User: My target is a glycoside hydrolase family protein from Helicobacter pylori: MLCLSKLILAASFLIVDFRGVFAFHLYRYTDKMGHPTIGYGYNVSVYSYESKRITKPQAYGLLTDILKENHKALLSYGWYKNLDAMRRMVILDLSYNLGLSGLLKFKQFIRP

The starting design is a 91-residue minibinder: MSVKEAVGIFYNAIVGGTAEELLDLQKKLKEMAESDDRTPAEYEMVARMGHLSAILVKYAYKNGKASEEVFRESQELLKEIKRKAEEKMRQ

In silico complex, binder last:
Amino acid sequence: MLCLSKLILAASFLIVDFRGVFAFHLYRYTDKMGHPTIGYGYNVSVYSYESKRITKPQAYGLLTDILKENHKALLSYGWYKNLDAMRRMVILDLSYNLGLSGLLKFKQFIRP
Amino acid sequence: MSVKEAVGIFYNAIVGGTAEELLDLQKKLKEMAESDDRTPAEYEMVARMGHLSAILVKYAYKNGKASEEVFRESQELLKEIKRKAEEKMRQ
Repeated sequence: MLCLSKLILAASFLIVDFRGVFAFHLYRYTDKMGHPTIGYGYNVSVYSYESKRITKPQAYGLLTDILKENHKALLSYGWYKNLDAMRRMVILDLSYNLGLSGLLKFKQFIRP
Repeated sequence: MSVKEAVGIFYNAIVGGTAEELLDLQKKLKEMAESDDRTPAEYEMVARMGHLSAILVKYAYKNGKASEEVFRESQELLKEIKRKAEEKMRQ
């Protein structure tokens, strides 16, 4: 539990820190990639969010919830279970930004 | 190299790659960021992979699994990839 909490917090910080260039967004907007987005790059088409506004605590909550869900799903894969915490953090970052399904499309490139 | 191919290489490097493999990927990511034939989403992913690769190289360096030269080169590539990709995203 403590290890999970630290992992999710580290991945959340990585996502927020990187997005410092791309800033928190209080209102829905269309990002440079054409996606309807809010908060810390939360794609409302992929992750559903009905309100037109979001606070920083709400945005952080959505981010951490998604990371927890992705972590839980990824634990069914041996390659993820065997990673150290740093590598798990990196995978979680990718899962948020590609979507979990998007990330898993690349599994065929991983050696057994 | 396509962004899809680069993600696959990065994925393999996360699972079992060396700091040198991550550095080689960063060199390819720099070339990709310098190219003009990508979408803003692709440039963002190039910058992100460059950043994540540098984090793993730094971790390897701190654990005695990468030389200082590899670490310093990785840090320079991080800056170059980020700057160039961000320029392309603003076009």

How does it sit on the target?

Expert: Mainly through two helices. In binder helix 1, F10, Y11 and I14 cover a hydrophobic target surface that includes V90, I91, L94 and F106. In helix 3, L52 meets the same surface, while E44 and R48 form salt bridges with target R19 and D93, respectively. All structures and outcomes here are computed predictions, not laboratory measurements.

User: Binder E44 pairs with target R19, and binder L52 rests on target L14, V90, D93 and L94. Does E44D with L52I impair binding?

Expert: Yes, predicted binding is impaired, so the starting design remains the parent. The variant cannot be placed reliably. A shorter acid may reach R19 poorly, or a beta-branched isoleucine may fit badly, but neither edit can be singled out.

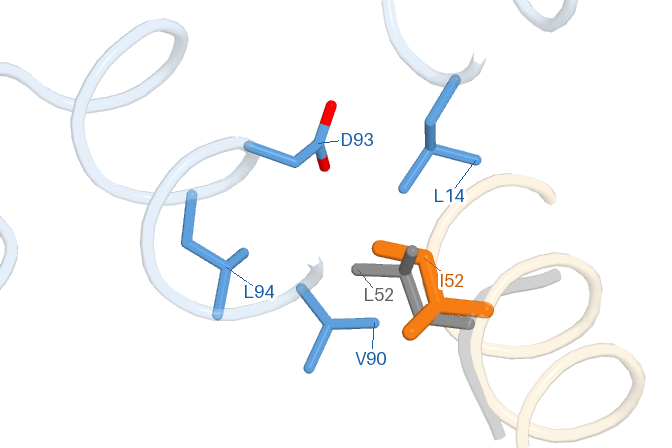
Binder edit L52I, with the old side chain gray, the new one orange, and target L14, V90, D93 and L94 blue. Dashes in these pictures mark polar contacts in a single prediction; a bond that most other predictions lack is treated as absent in the text.

User: Binder V7 touches target F106. Besides its salt bridge, binder R48 lies against target F18 and hydrogen-bonds to N97. What do V7A and R48F do to binding?

Expert: They greatly weaken predicted binding, and the parent stays. No dependable pose emerges. Phenylalanine cannot replace arginine's polar bonds, and alanine offers less surface, so both could contribute.

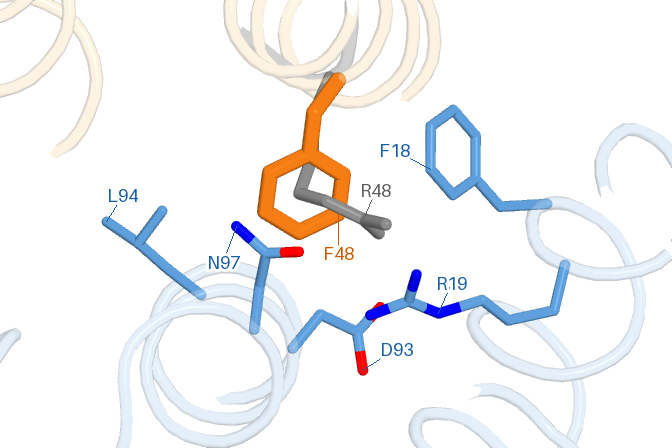
Binder edit R48F beside target F18, R19, D93 and N97.

User: Binder K4 lies against target F106 and F109. Should I expect K4D to leave binding intact, or change it?

Expert: Expect a change for the better, making this variant the parent. D4 keeps the contact with F106 but loses F109, so contacts do not explain the gain. Aspartate may suit the start of the helix, or the positive charge of nearby target lysines.

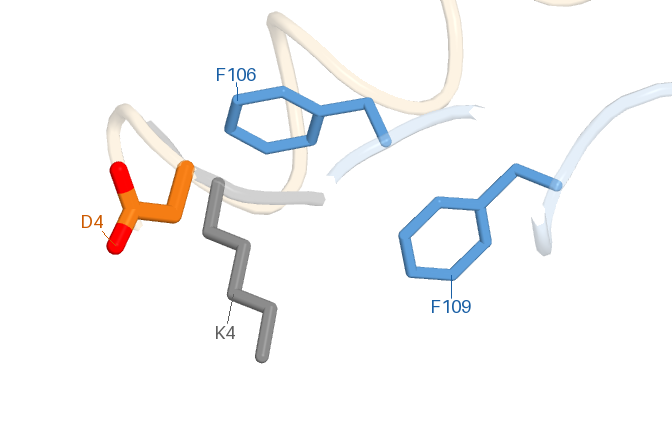
Binder edit K4D beside target F106 and F109.

User: Binder Y11 nestles among target W79, I91, L103, F106, K107 and I110. Would you expect Y11F, with E44G at the salt bridge to target R19, to destabilise the complex?

Expert: No, predicted stability stays about the same, and the parent is kept. F11 has the same neighbours, G44 only grazes target F18, and binder N12 loses its hydrogen bond to the target F109 backbone. The hydroxyl and the salt bridge both seem dispensable, unless the edits offset each other.

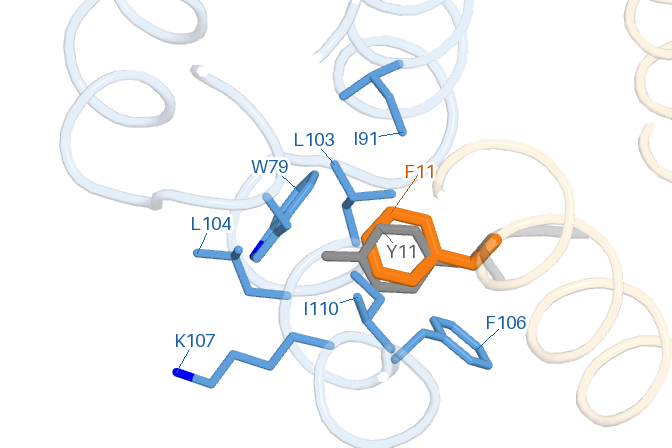
Binder edit Y11F among target W79, I91, L103, F106 and I110.

User: Binder Y11 occupies that pocket, and binder P40 touches target K32. Does Y11D with P40L impair binding?

Expert: Yes, modelled binding is impaired, and neither edit is kept. L40 still meets K32, but D11 retains only target K107, with a backbone hydrogen bond. Binder N12, V15 and L56 also lose contacts. Putting a charge in a hydrophobic pocket is the likely cost, though P40L may share the blame.

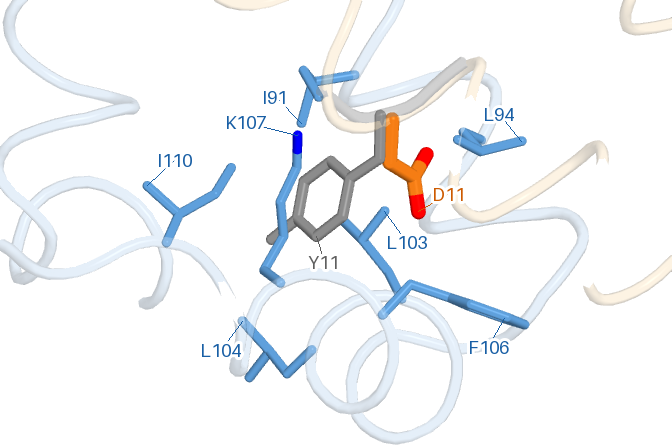
Binder edit Y11D among target I91, L103, F106, K107 and I110.

User: Next to Y11 and its pocket, binder N12 hydrogen-bonds to the backbone of target F109 and R111. What does Y11F with N12R do to binding?

Expert: It strengthens predicted binding, and both edits join K4D in the parent. F11 preserves the pocket contacts, while R12 merely brushes F109. The contacts offer no clear explanation, and neither edit can take the credit alone.

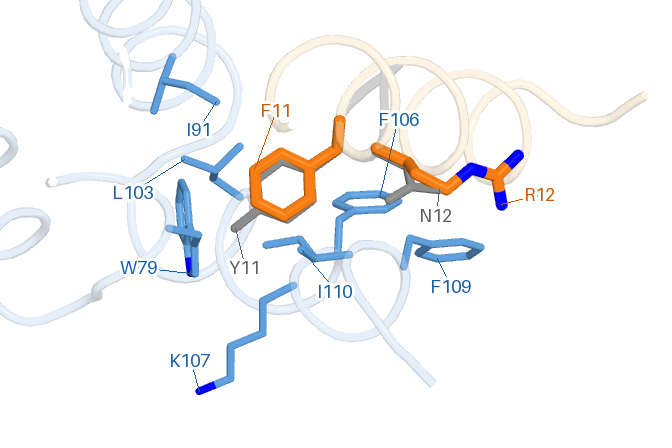
Binder edits Y11F and N12R near target W79, F106, F109 and I110.

User: Binder F11 now fills the pocket, and binder L56 touches target M86, R87 and V90. Should I expect F11W with L56M to leave binding intact, or change it?

Expert: Expect a large change for the worse, so the parent stands. M56 keeps its neighbours, but W11 loses target I91 and K107, and binder I55 loses target M86. Tryptophan may be too bulky to seat properly, although its effect is not isolated.

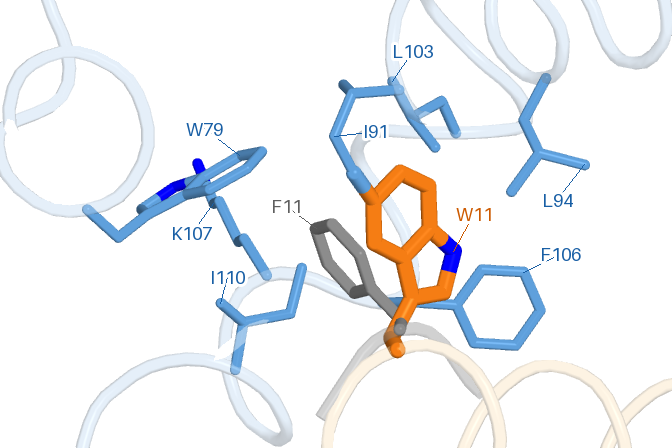
Binder edit F11W among target W79, I91, L103, F106 and K107.

User: Binder Y59 leans on target M86. Would you expect Y59N, with F11V in the pocket, to destabilise the complex?

Expert: No, computed stability is about level, and the parent is unchanged. N59 still meets M86, while V11 reaches only target F106 and I110. This suggests the pocket tolerates a smaller hydrophobic residue.

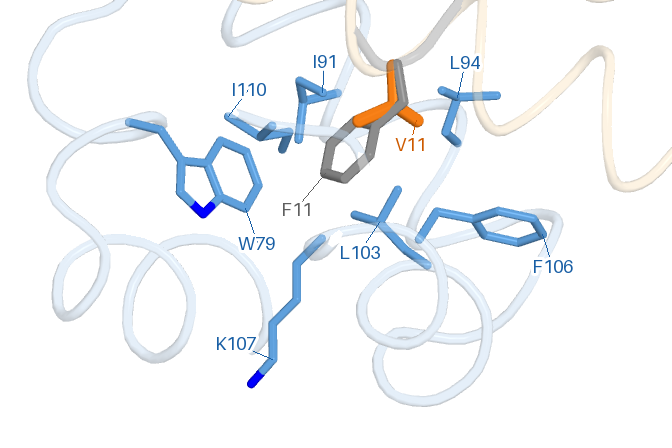
Binder edit F11V among target W79, I91, F106 and I110.

User: Binder L52 sits against target L14, V90, D93 and L94. Does L52Y alone impair binding?

Expert: Yes, it impairs predicted binding, so leucine stays. Y52 keeps those neighbours and adds hydrogen bonds to target D93 and N97, but binder R48 loses its salt bridge to D93. The new bonds probably fail to repay that disruption.

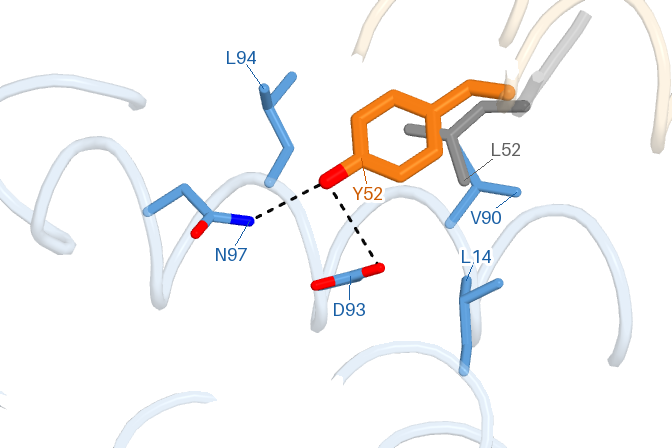
Binder edit L52Y beside target L14, V90, D93, L94 and N97.

User: Binder K82, in helix 4, has no lasting contact with the target. What does K82A do to binding?

Expert: Nothing notable; predicted binding holds steady, and the parent is retained. A82 also makes no lasting contact, which probably explains the tolerance. Binder M89 picks up target F22 without evident benefit.

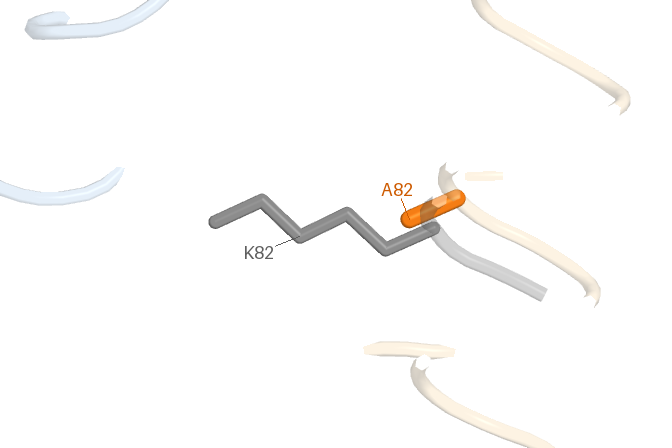
Binder edit K82A, with no target residue close enough to draw.

User: Take binder L52 again, on the patch around target V90, and binder Y59, on target M86. Should I expect L52H with Y59I to leave binding intact, or change it?

Expert: The prediction is a change for the worse, and both edits are dropped. I59 still touches M86. H52 hydrogen-bonds to target D93 but loses L14 and L94, and binder I55 also loses target L14. Poorer hydrophobic packing at position 52 is plausible, though Y59I may contribute.

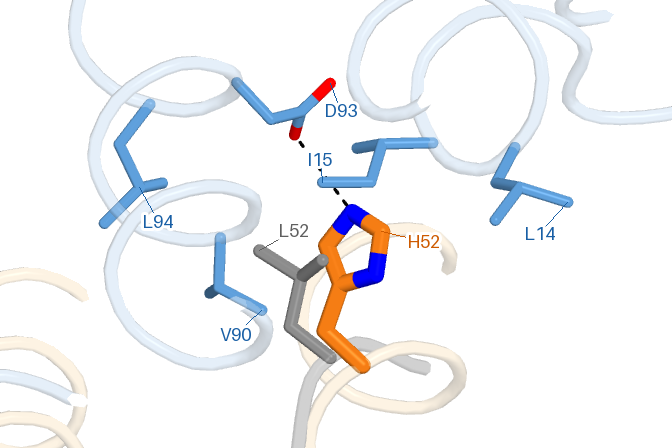
Binder edit L52H beside target L14, V90, D93 and L94.

User: Binder I14 contacts target R87, V90 and I91, with a backbone hydrogen bond to R87, and binder E44 pairs with target R19. Would you expect I14R with E44F to destabilise the complex?

Expert: Yes, it is predicted to be greatly destabilised, so the parent stays. There is no trustworthy pose to inspect. Arginine would bring charge onto a hydrophobic patch beside positive R87, which seems costly, but phenylalanine also removes a salt bridge and adds bulk.

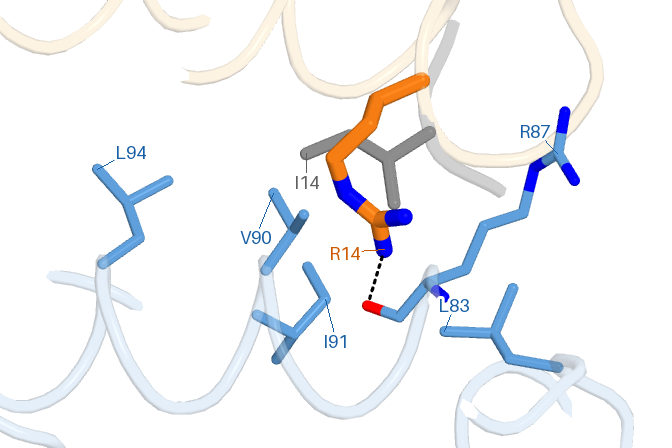
Binder edit I14R near target L83, R87, V90 and I91.

User: Binder D4 rests on target F106. Does D4N impair binding?

Expert: No; modelled binding is left intact, and the parent keeps D4. N4 only skims F106. Since a neutral residue does about as well, the gain from K4D may reflect removing lysine more than adding negative charge.

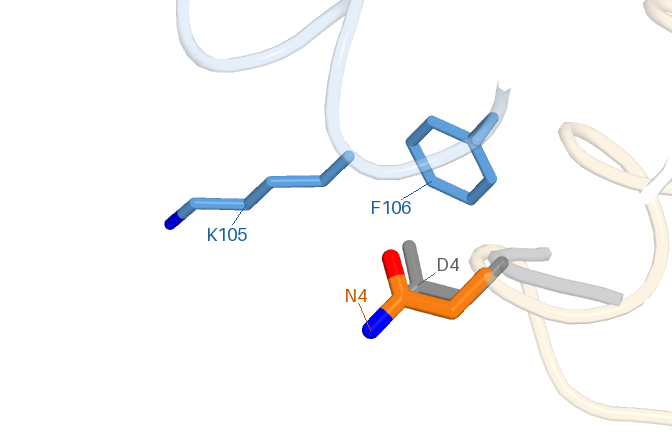
Binder edit D4N beside target K105 and F106.

User: Binder F10 covers target V90 and L94, and binder A41 touches target M33. What do F10Y and A41E do to binding?

Expert: They sharply weaken computed binding and are not kept. Both positions retain their neighbours, and new backbone hydrogen bonds link binder E41 to target M33 and binder G17 to target R87. However, binder P40 loses target K32, and binder E44 loses its salt bridge. A hydroxyl on a hydrophobic patch could be costly, or glutamate could displace the start of helix 3.

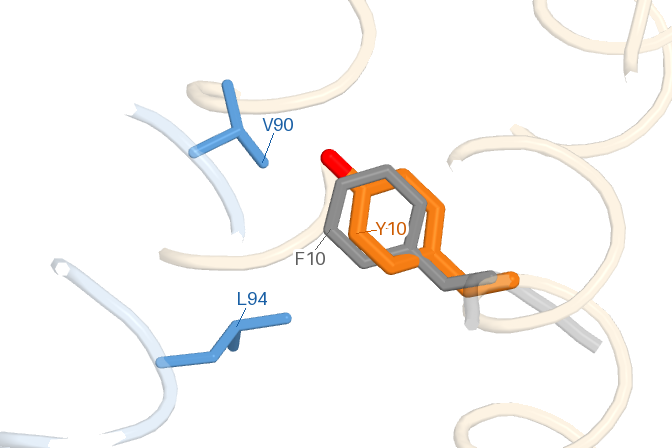
Binder edit F10Y beside target V90 and L94.

User: Binder G8 hardly reaches target F106 and F109, while binder F11 fills its pocket. Should I expect G8Y with F11L to leave binding intact, or change it?

Expert: Expect it to stay intact, with no change of parent. Y8 settles against F106 and F109, while L11 keeps only target L103, F106 and I110. Added packing may balance lost packing, or both edits may matter little.

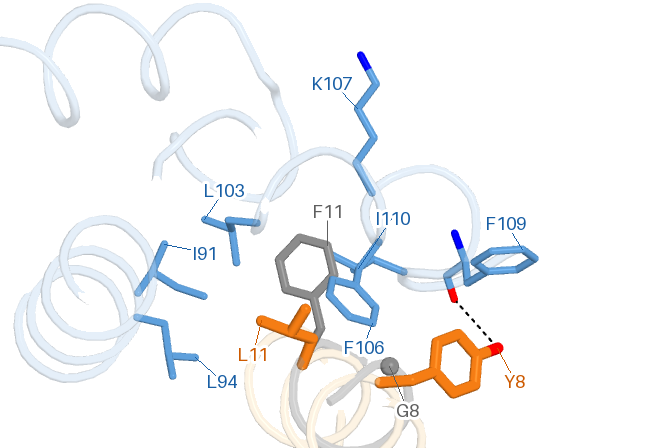
Binder edits F11L and G8Y near target L103, F106, F109 and I110.

User: Neither G16 nor K82 of the binder touches the target consistently. Would you expect G16R with K82A to destabilise the complex?

Expert: No, the complex is predicted to be stabilised, and both edits are carried forward. R16 hydrogen-bonds to the backbone of target I110, while A82 remains uninvolved. Since K82A alone changes little in the same parent, G16R probably supplies the gain, through that bond or by favoring a helix more than glycine does.

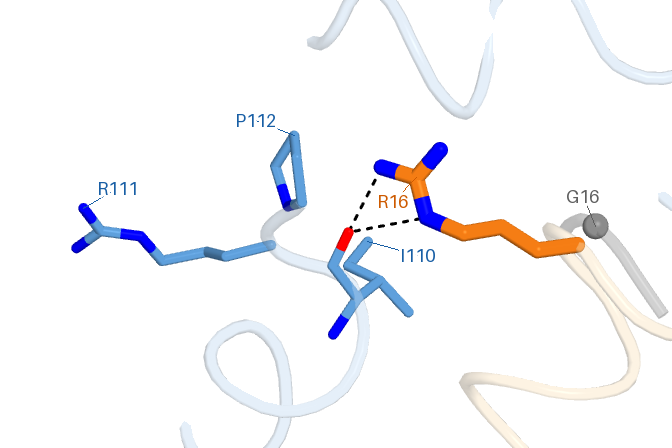
Binder edit G16R beside target I110, R111 and P112.

User: Which design is best overall?

Expert: The one carrying K4D, Y11F, N12R, G16R and K82A. Its interface is confidently modelled, and its predicted binding is far better than the starting design's: MSVDEAVGIFFRAIVRGTAEELLDLQKKLKEMAESDDRTPAEYEMVARMGHLSAILVKYAYKNGKASEEVFRESQELLKEIARKAEEKMRQ

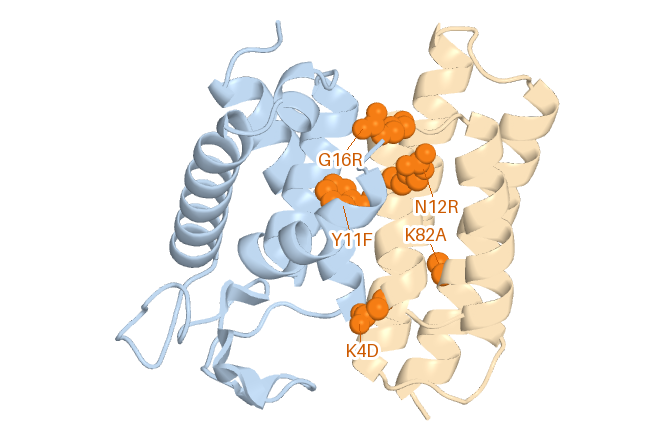
The final complex, with the target pale blue, the binder pale orange, and side chains that differ from the start as orange spheres.

User: What does this target want from a binder?

Expert: The predictions favor a hydrophobic core of binder F10, F11, I14, L52, I55 and L56, covering the target helix around V90 and the pocket beside F106. Binder position 52 does best with leucine. Position 11 suits phenylalanine and seems to tolerate tyrosine, valine and leucine, whereas variants with aspartate or tryptophan there fare worse.

Around that core, they favor keeping binder R48 paired with target D93, a short polar residue at binder position 4, and arginine at 16 reaching the target backbone. Binder R12 is favored together with F11, while the E44 salt bridge appears less essential.

They argue against trading core packing or the R48 salt bridge for extra hydrogen bonds. Added polarity at binder positions 10 and 14, or a larger charged residue at 41, also looks risky, though that evidence comes from paired edits.